# Designing a minibinder against an actinomycete acetyltransferase

The binder covers a stretch of this Actinomycetes acetyltransferase that runs from a tryptophan-bearing helix, across a mostly polar loop, to several strands. It has 66 residues, forming three helices and a phenylalanine-rich tail. All structures and binding effects here are computed, and would need experiments to confirm them.

Target sequence: MTVTLRVDATPTAGALTLRPWNAGDVEALVEIYRDPTLRRWTSLHVEDTEGAKWWLDIQDRGWRTGKRLSFAVLEDDLPGVAGYLALKRPDPQGSAAGLTYWTAAHARGRGVAPRALEGLSTWALSTGGLRHLELIHEAANEASCRVAGKASFRLHHTLPDGSHVHMRDCR

Starting binder: EEEEEEEELEELLYLLLEFFDRRSYREFIRMLFKLLAENKLSSEYNRKAFRIVELLDDNFFFMFFA

This is the structural model for those sequences.
């Protein structure tokens, strides 16, 4: 079972759609993963259409197992894929999840990531049935730190390797 | 049978991650995914590589909360 979410437009920004990835996204993925900034912070580098198919298979299996609920982030008024957002659930029967995200180079600087993160987090802590969300980033990833703050995550602690753990709980 | 192998593999990978920093962890995943994407493995090894990449790319965020 999959989920599609919408983030309402504001006076200054159009609506977003968060939907499961699909085979129509192959070309976007190949182009997106040419960006060195994205490649620095990610592991699953899509080099060509064959790699995109394996990348999509990982996302699809994540939905089937419930361990990774991943979304393509779309700006409804613009073409292309603006970003990635996922809930990672090591125990699909548990009440906690970690979040990961990225923004495509062409879509940065428009507030996409924090708005998408806020929308997914609100759904997850209500309809999604989760009680605890975490976002962990390496200390050097300052952009991720700013996004977490804008989406109402609080810096909670650091890990032994210096990574920051941000948390958001249901009220 | 395969679920038992996955559980044993997951436990082993958690233990091994005690020895990797996060950068080395990402490089290992990158290497495995590249091998998978280049179709250089047999179909059985593709299945194992796929499962390892999947588990490791969930990455260390949850290994410290179990």
């Amino acid at each position: 079972m999959t989920v599609t979410l919408r983030v309402d437009a504001t006076p200054t920004a159009g609506a977003l759609t968060l939907r499961p990835w699909n085979a129509g996204d192959v070309e976007a993925l190949v182009e997106i993963y040419r960006d060195p900034t994205l490649r620095r912070w990610t592991s699953l580098h899509v080099e060509d259409t064959e790699g995109a198919k394996w990348w999509l298979d990982i996302q699809d299996r994540g939905w089937r197992t419930g361990k990774r609920l991943s979304f393509a982030v779309l700006e409804d008024d613009l073409p292309g894929v603006a970003g990635y957002l996922a809930l990672k659930r090591p125990d699909p029967q548990g009440s906690a999840a970690g979040l990961t995200y990225w923004t495509a180079a062409h879509a940065r600087g428009r507030g996409v990531a924090p708005r998408a993160l806020e929308g997914l987090s609100t759904w997850a802590l209500s309809t999604g049935g989760l009680r605890h969300l975490e976002l962990i980033h390496e200390a050097a990833n300052e952009a991720s730190c700013r996004v977490a703050g804008k989406a109402s995550f609080r810096l909670h602690h650091t890990l032994p390797d210096g990574s920051h753990v941000h948390m958001r709980d249901c009220r | 049978e395969e679920e038992e192998e996955e559980e044993e593999l997951e436990e082993l990978l958690y233990l091994l991650l005690e020895f990797f920093d996060r950068r080395s962890y990402r490089e290992f995943i990158r290497m495995l995914f590249k091998l998978l994407a280049e179709n250089k493995l047999s179909s059985e090894y593709n299945r194992k590589a796929f499962r390892i990449v999947e588990l490791l790319d969930d990455n260390f965020f949850f290994m410290f909360f179990a």

Each round alters the current lead, which at first is the starting binder. Changes always refer to the binder, and the acetyltransferase's residues are marked "target".

## Helix 2 and its surroundings

Round 1 makes R30N+M63D. R30, in helix 2, hydrogen-bonds to the backbone of target R39, R40 and T42, while M63, in the tail, has no lasting partner. The claim is that this variant is the better predicted binder. Agree or disagree?

Result: Disagree; it is predicted to bind worse. N30 bonds to target S43 and H45 instead, and D63 grazes target W41. The binder moves, and its F62 leaves target P90, A97 and G98, a loss of nonpolar contact that may contribute.

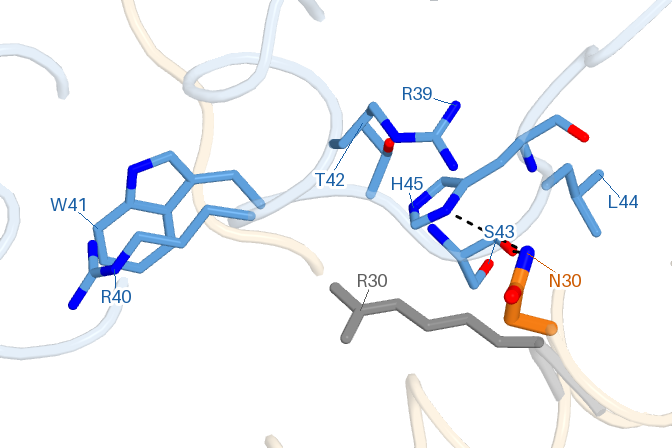
R30N beside target R39 to H45, with the old side chain gray, the new one orange and target residues blue. Throughout, dashed lines are the polar contacts of just the one model drawn; only those that persist from model to model count as bonds in the text.

Round 2 makes R30E+D58K. R30 holds the same target backbone, and D58, in helix 3, lightly touches target R68 and K88. Should this count as a predicted gain in binding?

Result: No, it loses heavily, and no reliable bound structure emerges. Both charges are reversed: glutamate cannot donate hydrogen bonds to backbone carbonyls, and lysine would face positive neighbours. Either could be responsible.

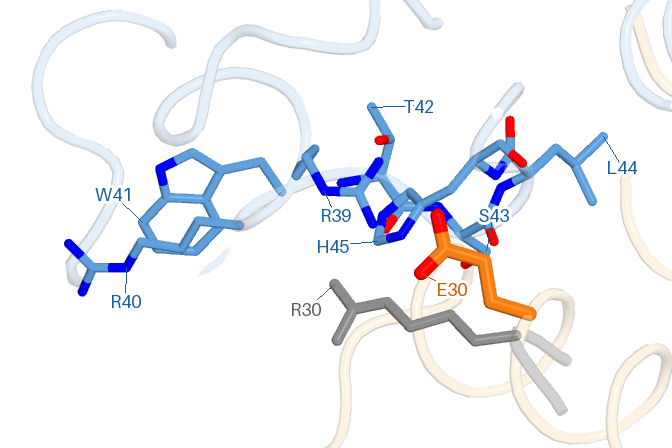
R30E laid onto the earlier pose, near target R39 to H45.

Round 3 makes E6Q+A37K+F61M. E6, in helix 1, brushes target R61 and K67; A37, in helix 2, brushes target E50, G51 and W54; and the tail's F61 rests on target I136. Does predicted binding drop?

Result: Yes, sharply, leaving the binder's placement uncertain. Lysine may crowd the target helix, or methionine may replace the ring poorly.

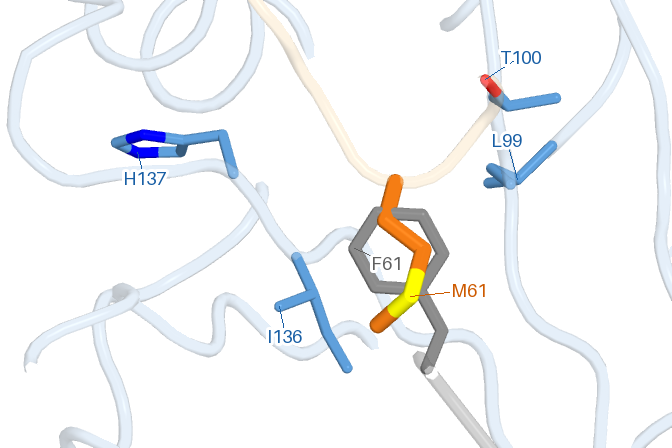
F61M laid onto the earlier pose, near target L99, T100, I136 and H137.

## Helix 3 and the tail

Round 4 makes F50Y+M63D+F65V. F50, in helix 3, lies against target W54, D57, I58 and R61. In the tail, M63 is unengaged and F65 touches target E134. Is the variant predicted to be at least as good as the current lead?

Result: Yes, it surpasses it and becomes the current lead. Y50 keeps the ring's contacts and adds hydrogen bonds to target D57. The binder settles differently, with D63 bonding to target S43 and V65 meeting target L38, W41 and W102. The tail's backbone now pairs with target Y101 and T103, much like an added strand. Valine suits that shape, though no single change can be credited.

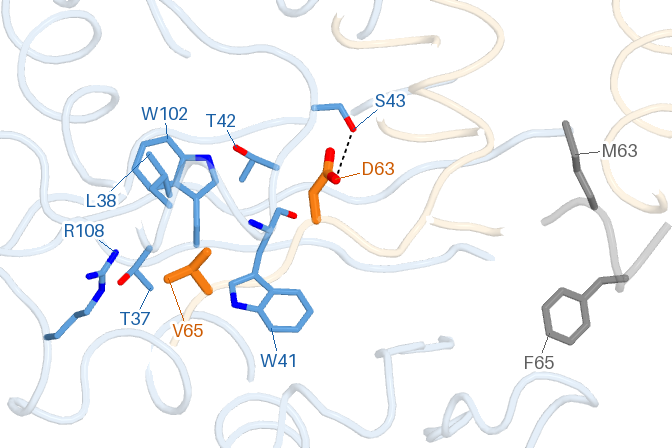
F65V and M63D near target L38, W41, T42, S43 and W102, with the old binder laid onto the new pose.

Round 5 makes R22S+Y50I+V65Y. R22, in helix 2, forms salt bridges with target E138 and D161, Y50 bonds to target D57, and V65 pairs with the target strand. True or false: predicted binding weakens?

Result: True, it is modelled to bind less well. S22 still bonds to target E138, but the salt bridges go, and I50 loses target D57. In a shifted complex, Y65 lies on target Y101 and A143 without backbone pairing. Any of these losses could matter.

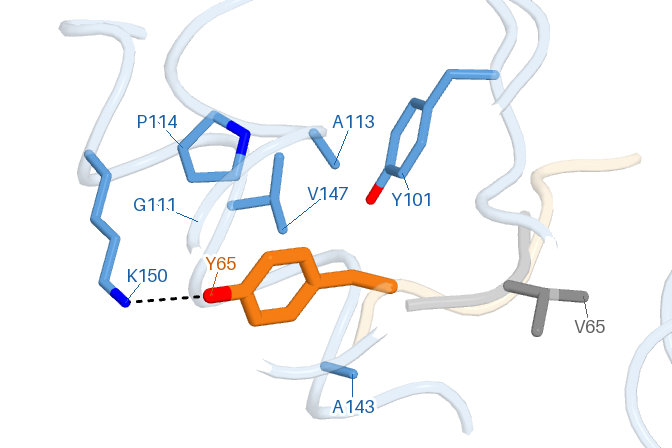
V65Y near target Y101, A143 and V147, with the old binder laid onto the new pose.

Round 6 makes A37G+F60M. A37 skims the target helix around W54, and the tail's F60 bonds through its backbone to target K88. The claim is that predicted binding improves. Agree or disagree?

Result: Disagree; it is about equal, and the current lead stays. G37 skims the same residues and M60 keeps the backbone bond, which suggests that neither original side chain is essential.

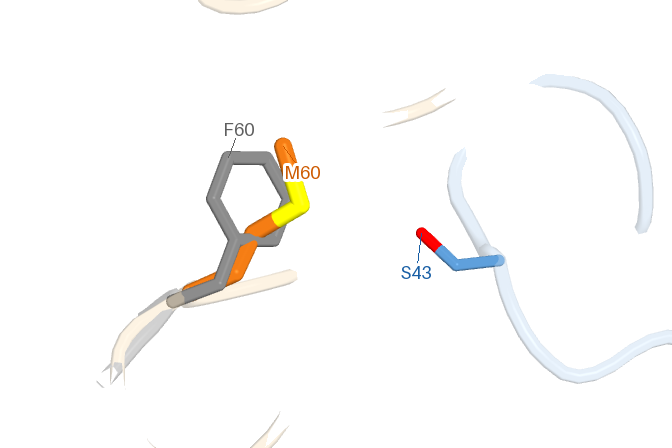
F60M near target S43.

## The target strands and the rim

Round 7 makes R22H+F64H. R22 pairs with target E138 and D161. The tail's F64 sits among target L99 to Y101 and L135 to H137, its backbone bonded to target N141. Should this count as a predicted gain in binding?

Result: Yes, it gains, and both changes are carried forward. H22 hydrogen-bonds to both acids. H64 keeps much of the ring's packing and adds a bond to the backbone of target I136. A polar ring may suit this site, but the contributions of the two histidines cannot be separated.

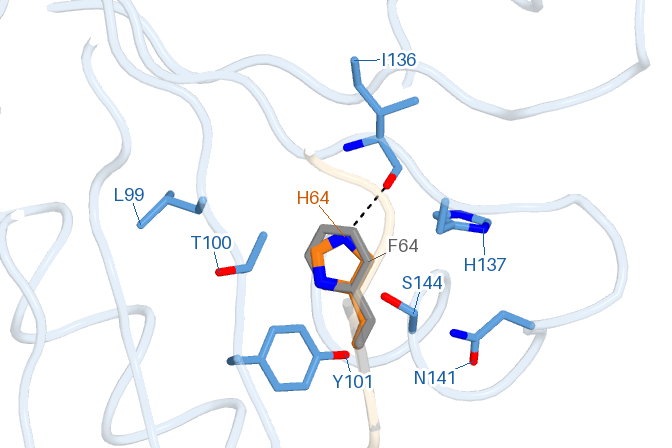
F64H among target L99, T100, Y101, I136, H137, N141 and S144.

Round 8 makes E6I+N39G. E6 only grazes target K67, and N39, in the loop after helix 2, only grazes target E50. Does predicted binding drop?

Result: No, it holds steady, and the current lead is unchanged. Neither replacement keeps hold of the target, so those glancing contacts probably add little in this design.

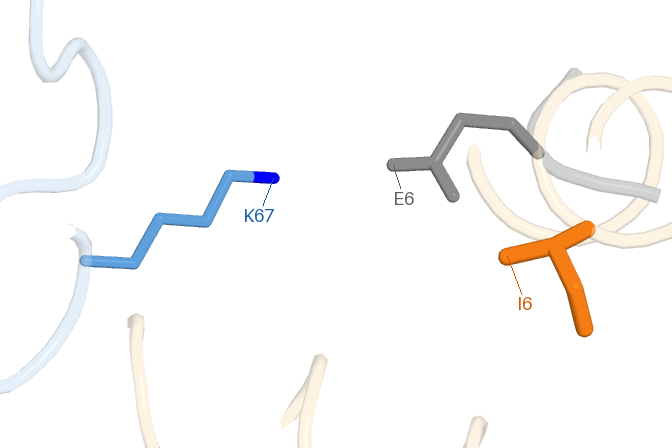
E6I near target K67.

Round 9 makes D58A+F62G. D58 forms a salt bridge with target R68, and the tail's F62 leans on target I136 and H137. Is the variant predicted to be at least as good as the current lead?

Result: No, it falls short. A58 just reaches target K88 and P90, and G62 just reaches target W41 and I136. Losing the charge pair, the ring or both is the likely cost.

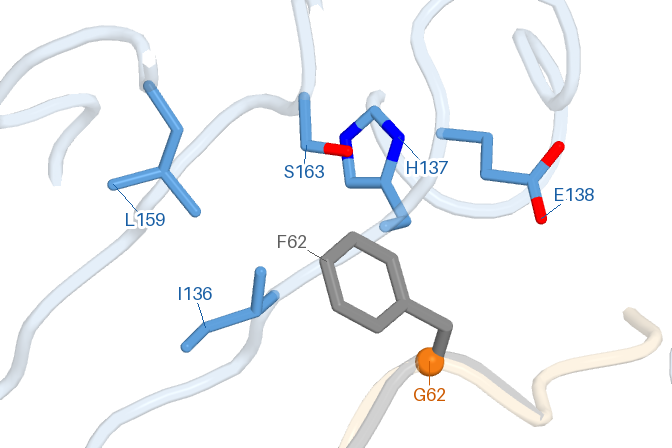
F62G near target I136, H137 and E138.

## Helix 2 and the tail

Round 10 makes R26Y+R30Q+L36W, all in helix 2. R26 lies along target W41 to S43 and forms a salt bridge with target E138. R30 holds the neighbouring target backbone, and L36 touches target W54. True or false: predicted binding weakens?

Result: True, and by a wide margin, with no dependable complex. Removing both arginines may undo the polar network, and tryptophan may be too bulky beside target W54.

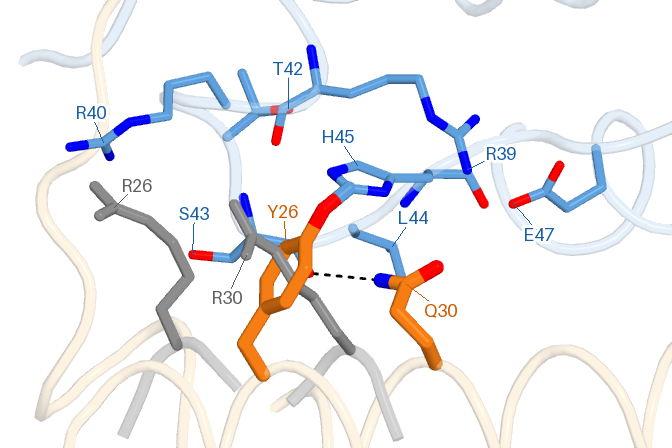
R26Y and R30Q near target R39, R40, T42, S43 and H45.

Round 11 makes R30N+H64F. R30 bonds to the backbone of target R39, R40 and T42, and H64 to that of target I136. The claim is that this variant is the better predicted binder. Agree or disagree?

Result: Disagree; it is expected to bind worse. N30 bonds to target H45 instead. F64 occupies much the same site but cannot make histidine's side-chain hydrogen bond, one possible reason for the decline.

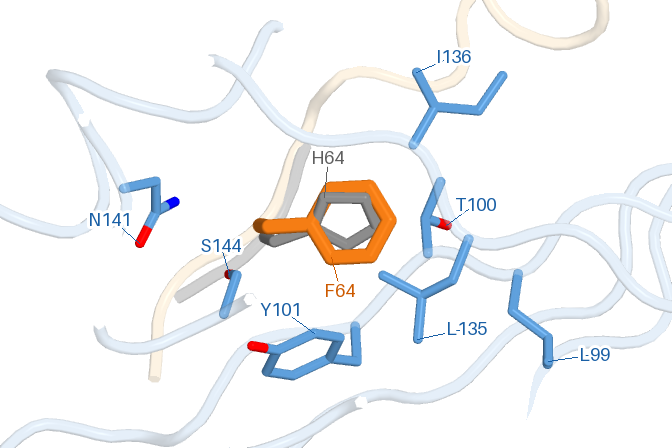
H64F among target L99, T100, Y101, L135, I136 and N141.

Round 12 makes F62G+H64F. F62 covers target I136 and H137, while H64 bonds to the backbone of target I136. Should this count as a predicted gain in binding?

Result: No, it loses. G62 makes only faint contact, and F64 touches more of the site but lacks the bond to target I136. Each change has now lost with two different partners, which casts suspicion on both without isolating either.

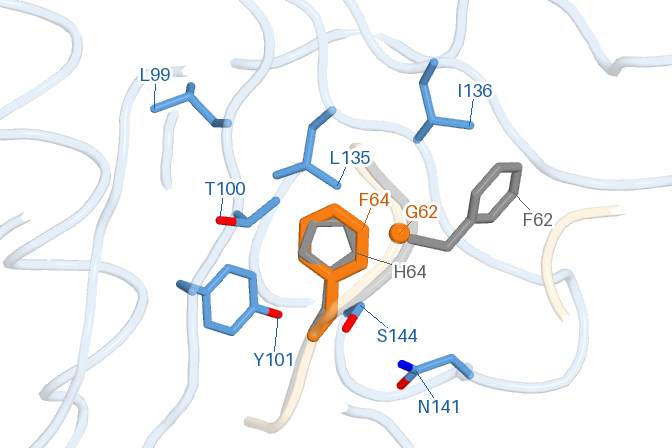
H64F and F62G, with target L99, T100, Y101, L135, I136 and N141.

Round 13 makes F33L+L36F in helix 2. F33 nestles among target L44, H45, W54, W55 and I58, and L36 adjoins target W54. Does predicted binding drop?

Result: Yes, steeply, and the binder cannot be placed with confidence. Leucine may underfill this aromatic hollow, and a ring at position 36 may not fit.

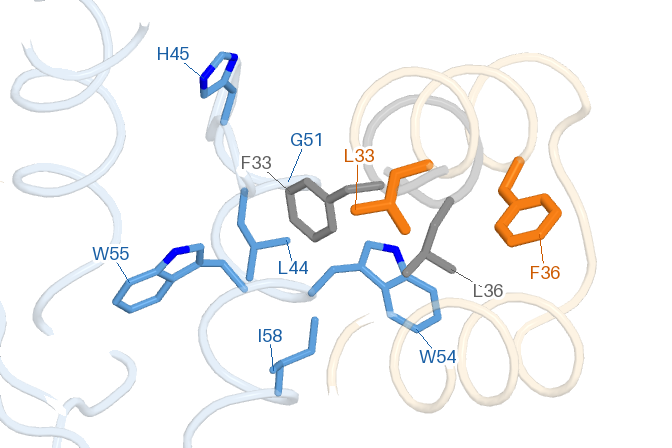
F33L and L36F laid onto the earlier pose, near target L44, H45, W54, W55 and I58.

Round 14 makes I29V+R30N+N46A. I29, in helix 2, touches target S43; R30 holds the target backbone at R39, R40 and T42; and N46, in helix 3, brushes target W54. Is the variant predicted to be at least as good as the current lead?

Result: Yes, it surpasses it, and all three changes are kept. V29 still meets target S43, N30 bonds to the backbone of target H45, and A46 sits clear. The binder's N39 and the backbone of its L36 gain bonds to target W54, and N39 also bonds to target E50. Smaller side chains may allow a closer fit, but R30N featured in two earlier losses, so the combination probably matters.

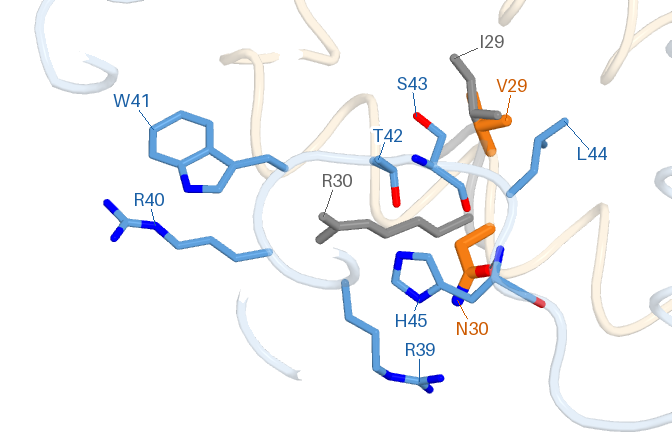
R30N and I29V beside target R39 to H45.

## Around helix 3 and the polar contacts

Round 15 makes L56Y+F60G. L56, in helix 3, has no regular target partner, and F60 bonds through its backbone to target K88. True or false: predicted binding weakens?

Result: True, by a large amount. Y56 reaches target S43, but G60 disengages and the binder's H22 leaves target E138. Methionine kept the bond at position 60, so glycine may loosen the tail too much; tyrosine could also disturb the fit.

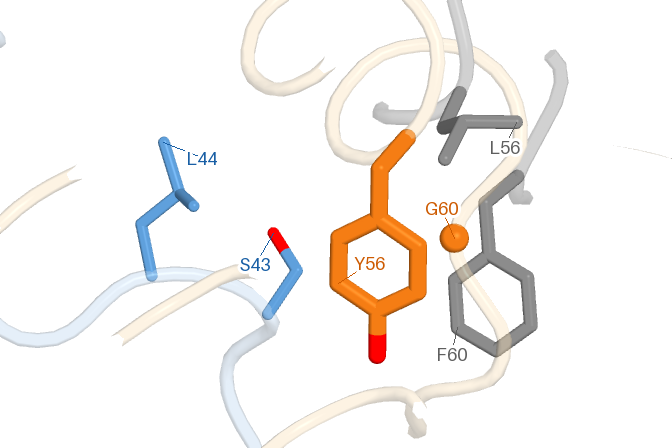
F60G and L56Y near target S43 and L44.

Round 16 makes E8K+K40P. Neither E8, in helix 1, nor K40, in the loop after helix 2, holds on to the target. The claim is that predicted binding improves. Agree or disagree?

Result: Disagree; it is modelled to bind far worse. K8 stays clear and P40 grazes target W54. The binder's L36 and N39 lose their earlier hydrogen bonds, although N39's backbone finds target W54. Proline's rigid backbone may reshape the loop.

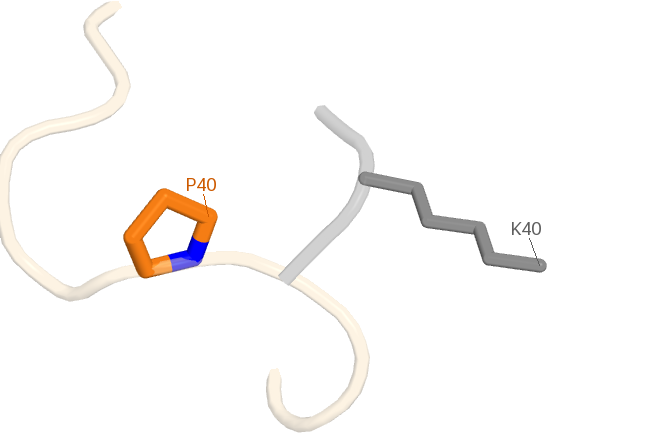
K40P with the old binder laid onto the new pose and no target residue close enough to draw.

Round 17 makes K40P+F62G. K40 is free of the target, while F62 rests on target I136 and H137. Should this count as a predicted gain in binding?

Result: No, it loses badly. P40 has no lasting partner, G62 only skims target T100 and I136, and the binder's H22 lets go of target E138. A distorted loop may compound the loss of the ring.

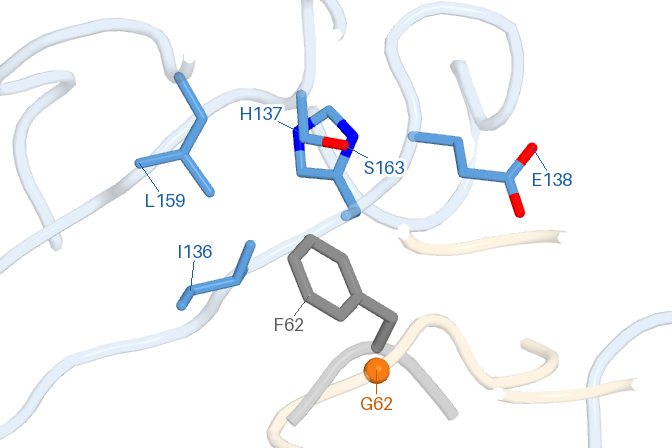
F62G near target I136, H137, E138, L159 and S163.

Round 18 makes L12E+K40P+L56Y. None of the old residues, in helix 1, the loop and helix 3 respectively, consistently touches the target. Does predicted binding drop?

Result: Yes, greatly, with no trustworthy bound structure. Target contacts do not explain this; the changes may disrupt the binder's own fold.

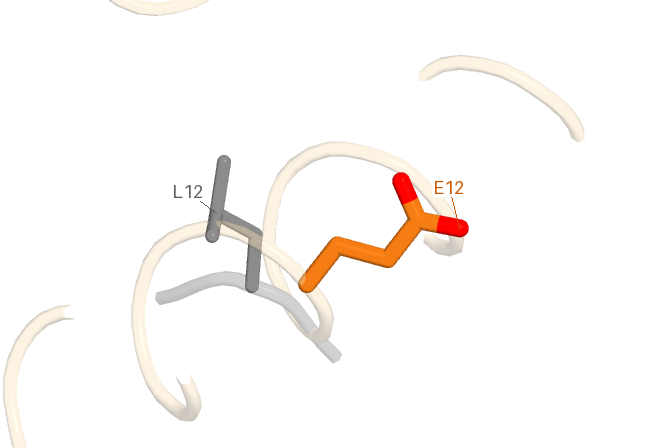
L12E laid onto the earlier pose, with no target residue close enough to draw.

Round 19 makes H22Q+N30R. H22 bonds to target E138, and N30 to the backbone of target H45. Is the variant predicted to be at least as good as the current lead?

Result: No, it falls short. Q22 bonds to target D161 and S163 instead, and R30 regains its old backbone partners. The binder's R26 loses its bond to target W41, but the contacts give no clear explanation.

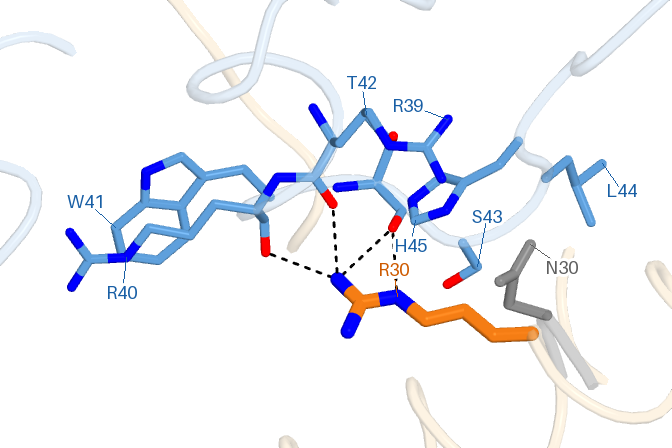
N30R beside target R39 to H45.

## What this target wants

The best design is the lead from round 14, carrying R22H+I29V+R30N+N46A+F50Y+M63D+F64H+F65V. It is predicted to bind far better than the starting binder, with a confidently modelled interface.

Its sequence: EEEEEEEELEELLYLLLEFFDHRSYREFVNMLFKLLAENKLSSEYARKAYRIVELLDDNFFFDHVA

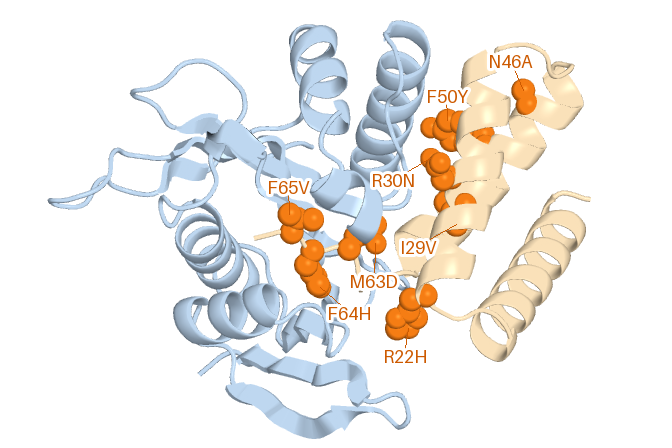
The whole final complex, with the target pale blue, the binder pale orange and side chains that differ from the start as orange spheres.

Because changes came in groups, these preferences are inferences. Against the target helix bearing W54, the predictions favor an aromatic F33, a moderately sized L36 and a Y50 that can both pack and hydrogen-bond. They favor H22 and R26 facing target E138, and acidic binder residues at 54, 57 and 58 facing target R61, R68 and K88. Along target S43 to H45, compact V29 and polar N30 do well when accompanied by A46.

In the tail, the predictions favor rings at 61 and 62 near target I136, a polar ring at 64, and D63 and V65 pairing their backbones with target Y101 and T103. Positions 6 and 60 tolerate isoleucine and methionine respectively. The changes to avoid, each seen only in variants predicted to bind worse, include proline at 40, glycine at 60 or 62, tyrosine at 56, larger rings at 36 and charge reversals at 30 and 58.